Mutating a nanobody against a ketopantoate reductase domain

An arginine on one of the target's helices sits between two aspartates of the binder, forming a salt bridge with each. The target is the ketopantoate reductase N-terminal domain-containing protein of Tersicoccus phoenicis, and the binder is a nanobody with three binding loops, CDR1 to CDR3, on a framework. All structures and binding effects here are predicted by computation, not measured.

The target sequence: MPEGMTFKKRKIAVLGAGVIGQVYAARLHEAGADVTLLARGKRLAELQAHGVRYRCEYPGLEERIVPVPVADIAEPFEVDVVLVAVRSQDLRVALEAVARMGKPIVVTLMHLGGQRAELERTVDP

The starting nanobody: QVQLQESGGGLVQAGGSLRLSCAASGRIDNILPMGWYRQAPGKERELVATIFDDGFTIYADSVRGRFTIARDNAKNTVYLQMNSLNPEDTAVYYCNALRVDRATGEVDMYWGQGTQVTVSS

Predicted starting complex, target first:
């Protein structure tokens, strides 16, 4: 029997602020989830200043700014669920970040490399 | 409280095509992404394709250009058209959906039972 995985009210982190991470964080936030996007460096500063610029290639969807909560990946951030949206070359940094999150449920959103150009048109870095 | 029903798997020769379907039923409001993951024997489950309720799509590199995901929001059903199949596509394909409860902010994740796709050389 296919059983859904039901969580009580969950604090969610999206780990990695590339295109995939920004899309998931933006859409979950708009739907009412308690989600925070974890980023570092220049990307963190940009997201803190401007939010996620969400742009869909399909007709009828307008470009918009989504004010997703953002936090520094280097800081401890206790969460119930972490959605891992980093590329394989960043996996070590991701594992270190998860170690600072308590014992979250980890879900990987791995590896969509060839769609990067389409995704960049949807989410403006 | 959400049930995902997969169909369309089977055995196909290399170069062939299959179309998978996944219908969501039950508490179907605010299902945001729906999509497909696959797991080959001895490998980790991996993303194949995902589509959000606004039409935004994500494809794994290994299937881009060969697979197409589409979504019928009125039926809460997603379809995966798989063309130019090769033996490396052999796996159990699982439907996945994320639902957000707007009142509480809770996120629920659902998986289907899986459907076997086998591509013979």
């Amino acid at each position: 029997m296919p059983e859904g995985m039901t969580f009580k009210k969950r604090k969610i982190a999206v780990l990695g602020a590339g295109v995939i991470g920004q899309v998931y964080a933006a859409r979950l936030h708009e739907a009412g989830a308690d989600v925070t996007l974890l980023a570092r460096g220049k990307r963190l500063a940009e997201l803190q200043a401007h939010g996620v610029r969400y742009r869909c290639e399909y007709p009828g969807l307008e470009e918009r700014i989504v004010p997703v909560p953002v936090a520094d990946i280097a800081e401890p951030f206790e969460v119930d669920v972490v959605l891992v949206a980093v590329r394989s070359q960043d996996l070590r940094v991701a594992l270190e970040a998860v170690a600072r999150m308590g014992k979250p449920i980890v879900v990987t959103l791995m590896h969509l490399g060839g769609q990067r150009a389409e995704l960049e048109r949807t989410v403006d870095p | 409280q959400v049930q995902l029903q997969e169909s369309g798997g089977g055995l196909v020769q290399a170069g062939g095509s299959l179309r998978l379907s996944c219908a969501a039923s039950g508490r179907i409001d605010n299902i945001l992404p729906m999509g497909w993951y696959r797991q080959a024997p001895g490998k980790e489950r991996e993303l194949v394709a995902t589509i959000f309720d606004d039409g935004f799509t994500i494809y794994a590199d290994s299937v881009r250009g060969r697979f197409t995901i589409a979504r019928d929001n009125a039926k809460n059903t997603v379809y995966l058209q798989m063309n130019s199949l090769n033996p490396e596509d052999t796996a159990v394909y699982y439907c996945n959906a994320l639902r957000v409860d707007r009142a509480t902010g809770e996120v629920d994740m659902y998986w289907g039972q899986g459907t076997q796709v086998t591509v013979s050389s």

Numbering is sequential along each chain, not by an antibody scheme. The arginine is the target's Arg27, paired with the binder's Asp53 and Asp54. Around it, the target's Val23, Tyr24, Leu28 and Ala31 offer a largely nonpolar surface. Each step mutates the best design so far, initially the starting nanobody, and is compared with it.

The first step changes the binder's valine 100 to glutamate. This CDR3 valine rests on the target's Ala31, Gly32 and Ala33, where the helix gives way to a loop. Predicted affinity is far lower, and the mutation is dropped. The variant has no reliable pose, but those small residues plausibly offer nothing to offset burying a charge.

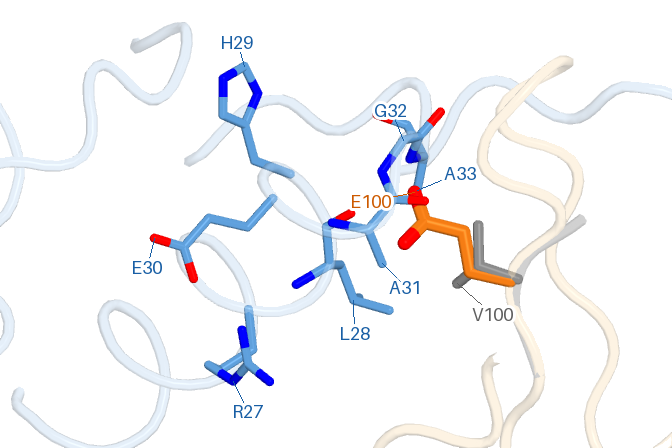
Valine 100 to glutamate, overlaid on the earlier pose near Ala31, Gly32 and Ala33, with the old side chain gray, the new one orange and target residues blue. In every panel, a dashed line is a polar contact in that particular model; the text counts only contacts that most of the models share.

Next comes tyrosine 59 to serine, at a CDR2 position with no consistent target contact. This is computed to be highly unfavorable and is discarded. No dependable pose emerges, and the contacts do not explain why. The ring may support the nanobody's own structure.

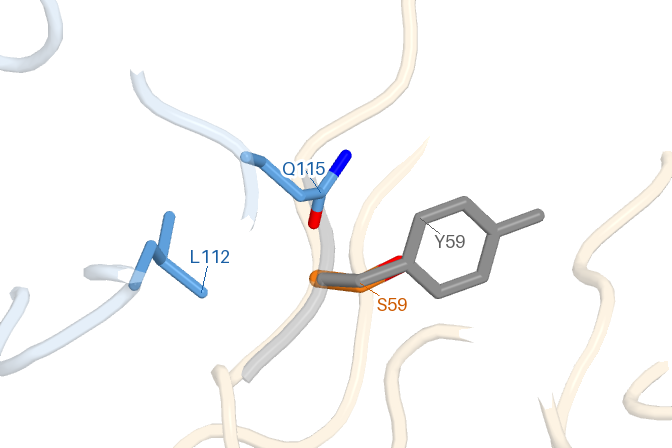
Tyrosine 59 to serine, overlaid on the earlier pose near the target's Leu112 and Gln115.

Step three combines threonine 50 to isoleucine, glutamate 106 to aspartate and valine 107 to tryptophan. In CDR2, Thr50 grazes the target's Tyr24, while in CDR3, Glu106 and Val107 lie against the target's Lys8 and Ile12, respectively. The trio is predicted to destabilize the complex greatly and is set aside. Its placement on the target is uncertain. Tryptophan could crowd a space that valine fits, but no mutation can be blamed individually.

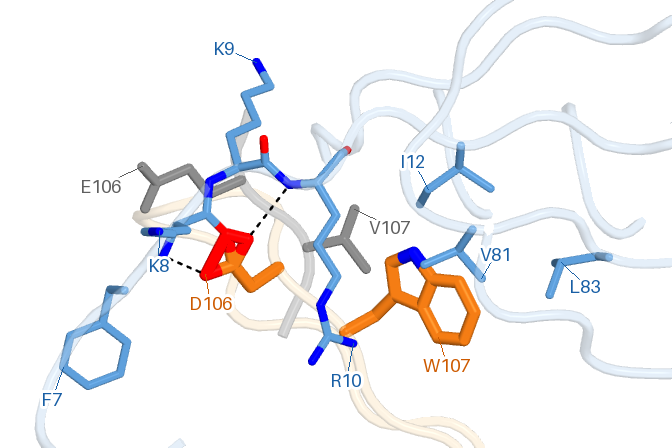
Valine 107 to tryptophan and glutamate 106 to aspartate, with target residues including Lys8 and Ile12.

Step four changes valine 100 to glutamine, again over the target's Ala31, Gly32 and Ala33. Predicted affinity is much lower, so valine stays. Once more there is no trustworthy pose. Glutamine resembles glutamate but is neutral, which suggests that a flexible polar side chain suits this patch poorly even without a charge.

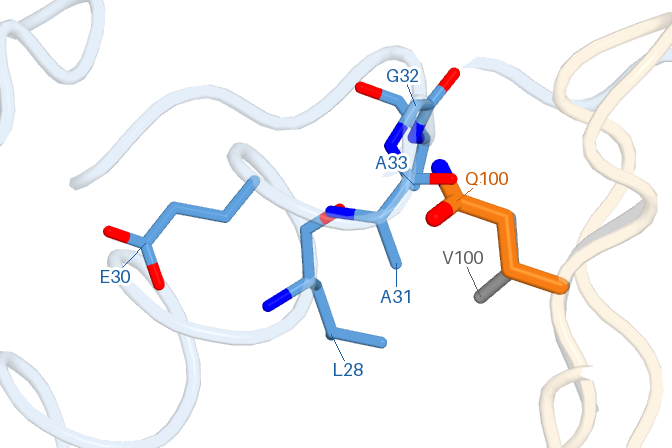
Valine 100 to glutamine, overlaid on the earlier pose beside the target's Ala31, Gly32 and Ala33.

In CDR1, the fifth step takes leucine 32 to phenylalanine. The leucine nestles against the target's Arg27, Leu28 and Ala31. The swap is computed to be strongly unfavorable and is not kept. The variant finds no convincing pose. Both residues are hydrophobic, so the likely trouble is fitting a larger, rigid ring against the helix.

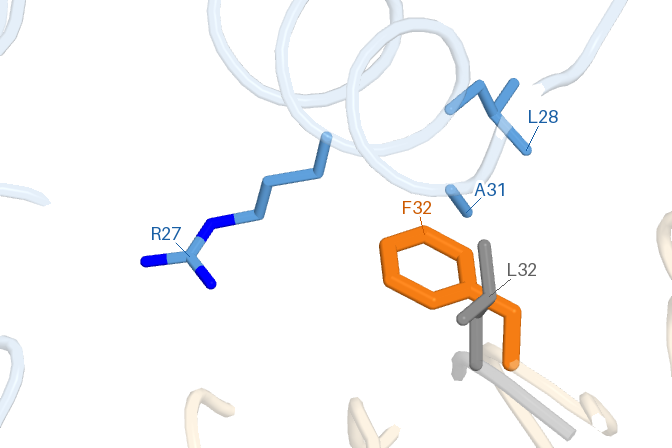
Leucine 32 to phenylalanine beside the target's Arg27, Leu28 and Ala31.

Step six changes valine 100 to tyrosine, at the same contact with the target's Ala31, Gly32 and Ala33. It is predicted to stabilize the complex, and this becomes the best design so far. The pose shifts, and Tyr100 lies against the target's Ile12, Leu28 and Ala33. The framework's Tyr37 gains contacts with the target's Leu109 and Leu112, including a hydrogen bond to the Leu109 backbone. The ring probably helps by covering nonpolar surface, though the new framework contacts may share the credit.

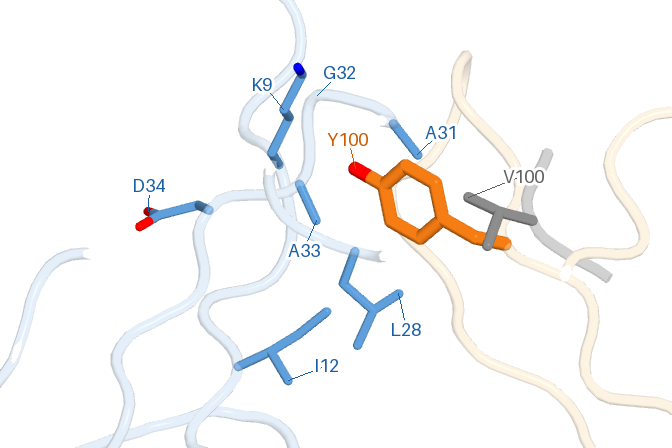
Valine 100 to tyrosine, with the old binder overlaid on the new pose near the target's Ile12, Leu28 and Ala33.

With Tyr100 carried forward, step seven changes proline 33 to threonine. This CDR1 proline sits against the target's Tyr24. Predicted affinity is lower, and proline is retained. Threonine still touches Tyr24, but the framework's Tyr37 and Arg45 lose contact with the target's Leu112. Proline restricts the backbone, so replacing it may alter how the nanobody sits.

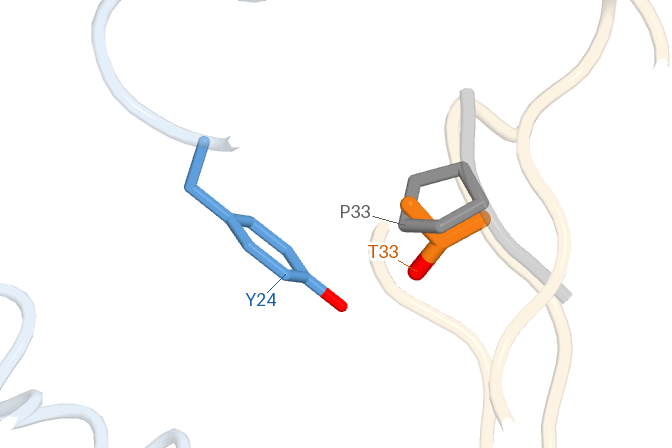
Proline 33 to threonine next to the target's Tyr24.

The eighth step is leucine 32 to glutamate. In the current pose, the leucine contacts the target's Leu28 and Ala31. The mutation is predicted to destabilize the complex severely and is rejected. Glu32 forms a salt bridge with the target's Arg27, but the pose moves and the framework loses contacts with the target's Leu109 and Leu112. Another acid for Arg27 apparently cannot replace the leucine's nonpolar fit.

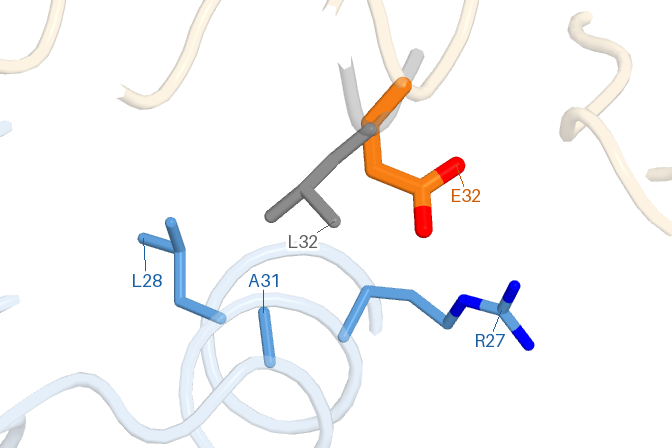
Leucine 32 to glutamate among the target's Arg27, Leu28 and Ala31.

Step nine brings together aspartate 53 to glutamine, tyrosine 100 to asparagine and glycine 105 to leucine. Asp53 pairs with the target's Arg27, Tyr100 covers its Ile12, Leu28 and Ala33, and Gly105 in CDR3 skims its Arg10 and Ile12. Predicted affinity is far lower, and none is kept. In a shifted pose, Gln53 has no lasting contact, Asn100 hydrogen bonds to the target's Ala31 backbone, and Leu105 meets its Lys9. Losing both a salt bridge and the ring's packing is a plausible cause, although the effects cannot be separated.

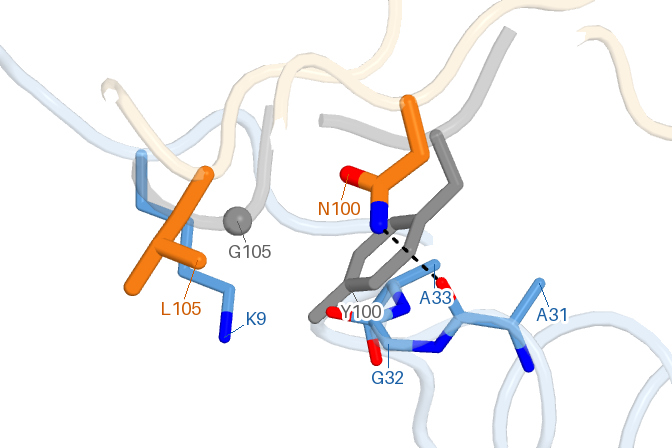
Tyrosine 100 to asparagine and glycine 105 to leucine, with the old binder overlaid on the new pose near the target's Lys9 and Ala31.

Step ten changes proline 33 to phenylalanine, opposite the target's Tyr24. The result is computed to be unfavorable, so proline remains. Phe33 keeps the Tyr24 contact and the binder's Thr50 gains a hydrogen bond to that tyrosine, but the binder's Leu32 leaves the target's Ala31 and framework contacts with the target's Leu112 disappear. With both a small polar residue and a large aromatic one faring worse, proline's shape or rigidity seems to matter.

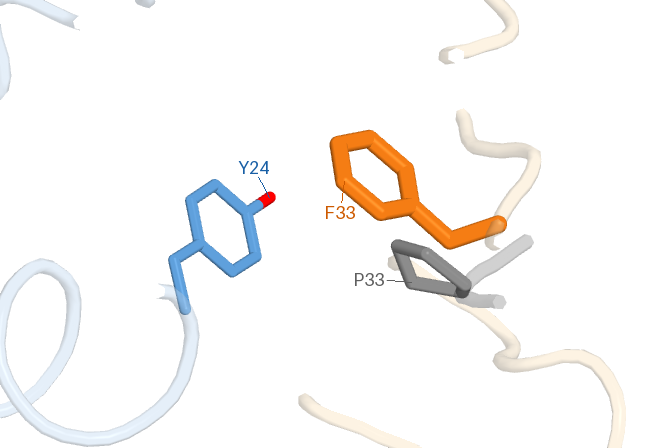
Proline 33 to phenylalanine next to the target's Tyr24.

The eleventh step takes methionine 109 to phenylalanine in CDR3, where methionine leans on the target's Val107. This is predicted to destabilize the complex and is left behind. Phe109 touches the target's Val107 and Leu109, yet the binder's Tyr37 and Arg45 come away from the target's Leu112. A flexible methionine may fit this strand better than a stiff ring.

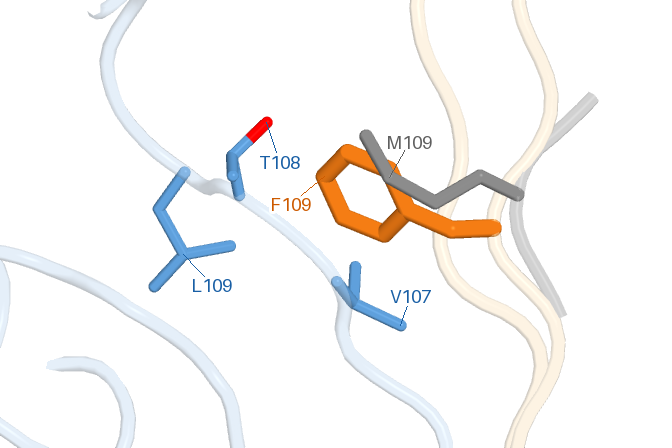
Methionine 109 to phenylalanine by the target's Val107, Thr108 and Leu109.

Step twelve joins glycine 55 to tryptophan, phenylalanine 56 to glutamine and tyrosine 100 to valine. In CDR2, Gly55 brushes the target's Tyr58, and Phe56 contacts its Val23, Tyr54, Arg55 and Cys56. Tyr100 lies on the target's Ile12, Leu28 and Ala33. The combination is computed to be very unfavorable and is abandoned. The pose changes: Trp55 settles on Tyr58, Gln56 keeps only Tyr54 and Cys56, and Val100 scarcely reaches Leu28. Removing two aromatic contacts may outweigh adding one, but the individual costs are unknown.

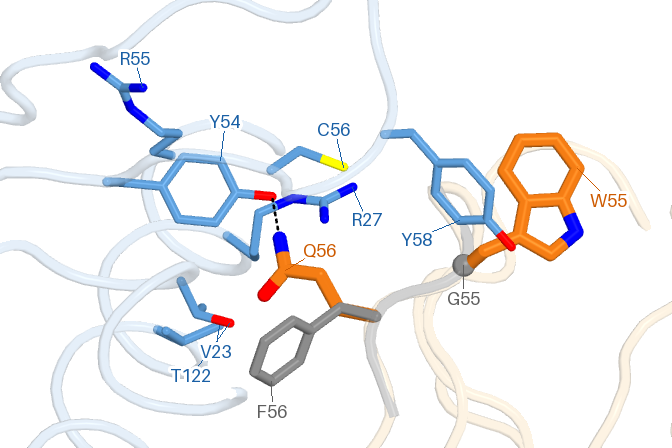
Phenylalanine 56 to glutamine and glycine 55 to tryptophan, with the old binder overlaid on the new pose near the target's Val23, Tyr54, Cys56 and Tyr58.

Step thirteen changes leucine 32 to valine, at its contact with the target's Leu28 and Ala31. Predicted affinity is sharply lower, and leucine stays. Val32 makes no stable contact, and the binder's Tyr37 loses the target's Leu109 and Leu112. Valine is probably too short. Taken with phenylalanine and glutamate, it suggests that this position needs a nonpolar residue of leucine's size and shape.

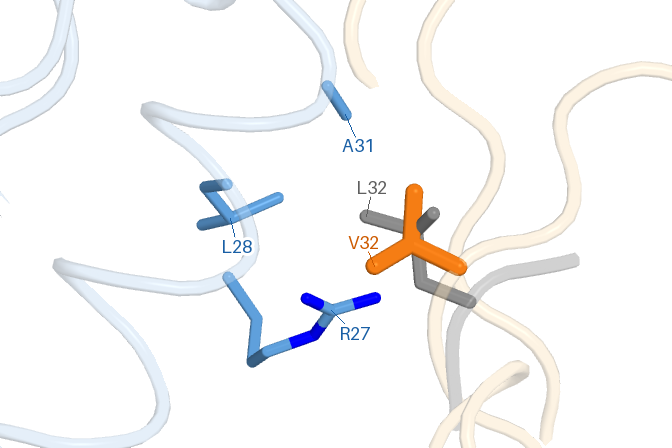
Leucine 32 to valine beside the target's Arg27, Leu28 and Ala31.

Step fourteen is aspartate 108 to glutamate, at a CDR3 position without a persistent target contact. Predicted affinity is higher, making this the best design so far. Glu108 has no persistent contact either. The binder's Tyr100 trades the target's Ile12 for Gly32, and its Asp54 loses some packing against the target's Arg27. These small changes do not explain the gain.

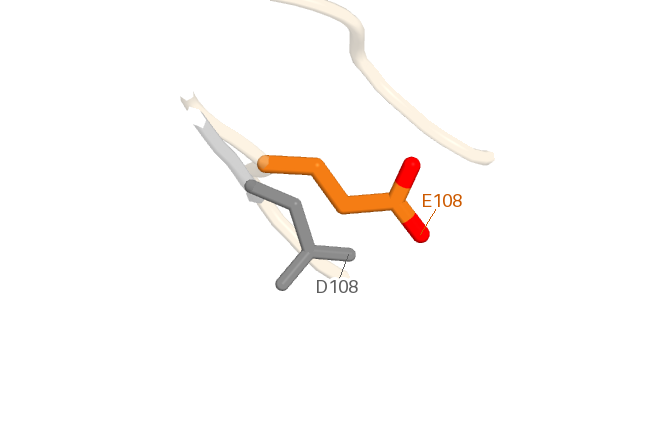
Aspartate 108 to glutamate, with no target residue close enough to be drawn.

With Glu108 in place, step fifteen combines isoleucine 51 to lysine, leucine 98 to isoleucine and tyrosine 100 to valine. Ile51 in CDR2 lightly touches the target's Tyr58, Leu98 in CDR3 contacts its Tyr24, and Tyr100 covers its Leu28 and Ala31 through Ala33. Together they are predicted to stabilize the complex, and all three enter the best design so far. The pose shifts, with Lys51 just reaching the target's Glu57 and Tyr58, Ile98 on Tyr24, and Val100 on Ala31 and Ala33. The binder's Asn30 gains a hydrogen bond to the Ala31 backbone, and its Glu44 meets the target's Gly114. Framework contacts with the target's Leu112 vanish, so they are evidently dispensable in this pose. No single mutation can be credited, and the best residue at position 100 seems to depend on the rest of the binder.

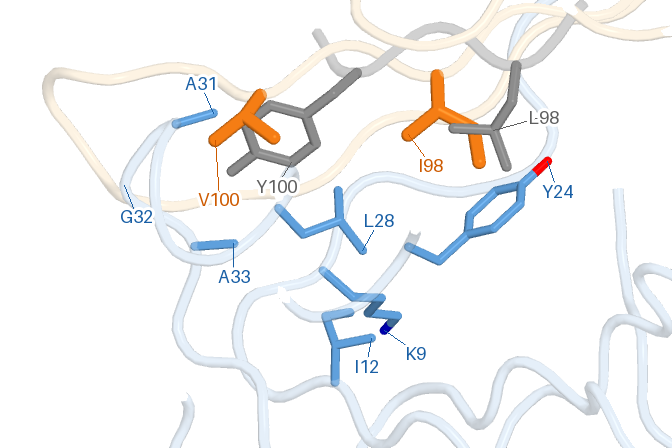
Tyrosine 100 to valine and leucine 98 to isoleucine, near the target's Tyr24, Leu28, Ala31 and Ala33.

Step sixteen changes isoleucine 98 to leucine, opposite the target's Tyr24. Predicted affinity is essentially unchanged, and Ile98 is kept. Leucine makes the same contact, although the binder's Glu44 loosens from the target's Gly114 and Arg116. Either isomer seems to serve, so the previous gain probably came from Lys51, Val100 or both.

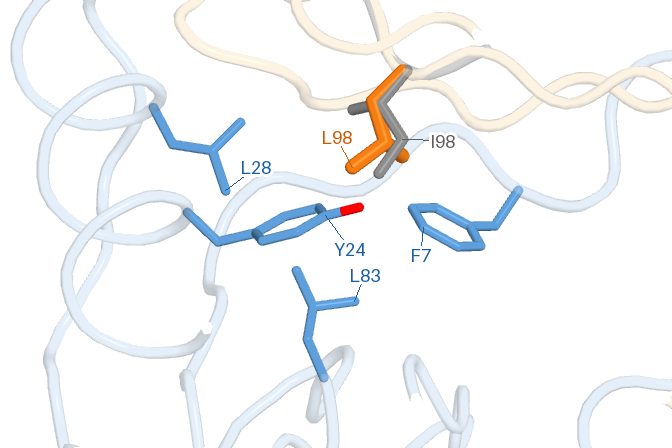
Isoleucine 98 to leucine among the target's Phe7, Tyr24, Leu28 and Leu83.

The overall best is the design from step fifteen: QVQLQESGGGLVQAGGSLRLSCAASGRIDNILPMGWYRQAPGKERELVATKFDDGFTIYADSVRGRFTIARDNAKNTVYLQMNSLNPEDTAVYYCNAIRVDRATGEVEMYWGQGTQVTVSS

It differs from the start by Lys51, Ile98 and Glu108, and its predicted affinity is far higher. In its confidently modelled interface, Glu108 now forms a salt bridge with the target's Lys8, and the binder's Val107 and Met109 pair backbone to backbone with the target's strand at Thr6, Phe7 and Lys9.

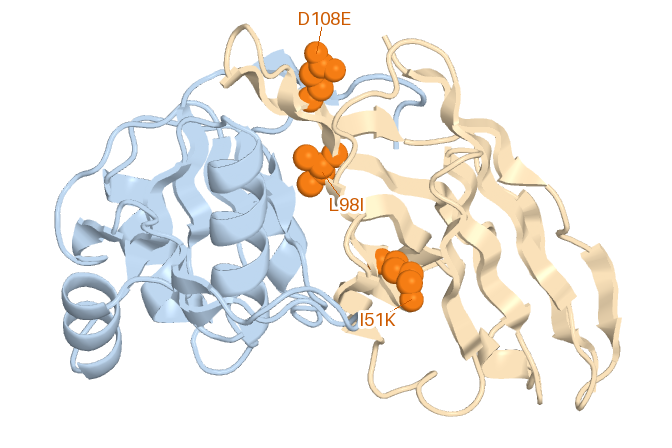
The whole final complex, with the target pale blue, the binder pale orange and side chains that differ from the start as orange spheres.

For this target, the predictions favor a close nonpolar fit to the helix carrying Tyr24 and Arg27. On the binder, that means leucine at 32, proline at 33 and either leucine or isoleucine at 98. Position 100 favors valine or tyrosine, depending on context. Phe52 and Phe56 cover the target's Val23, while Asp53 and Asp54 pair with its Arg27, though none of these four was tested alone. Along the target's N-terminal strand, the favored design has valine at 107, glutamate at 108 and methionine at 109. The predictions argue against glutamate or glutamine at 100, a shorter, bulkier or acidic residue at 32, threonine or phenylalanine at 33, phenylalanine at 109, and serine in place of Tyr59.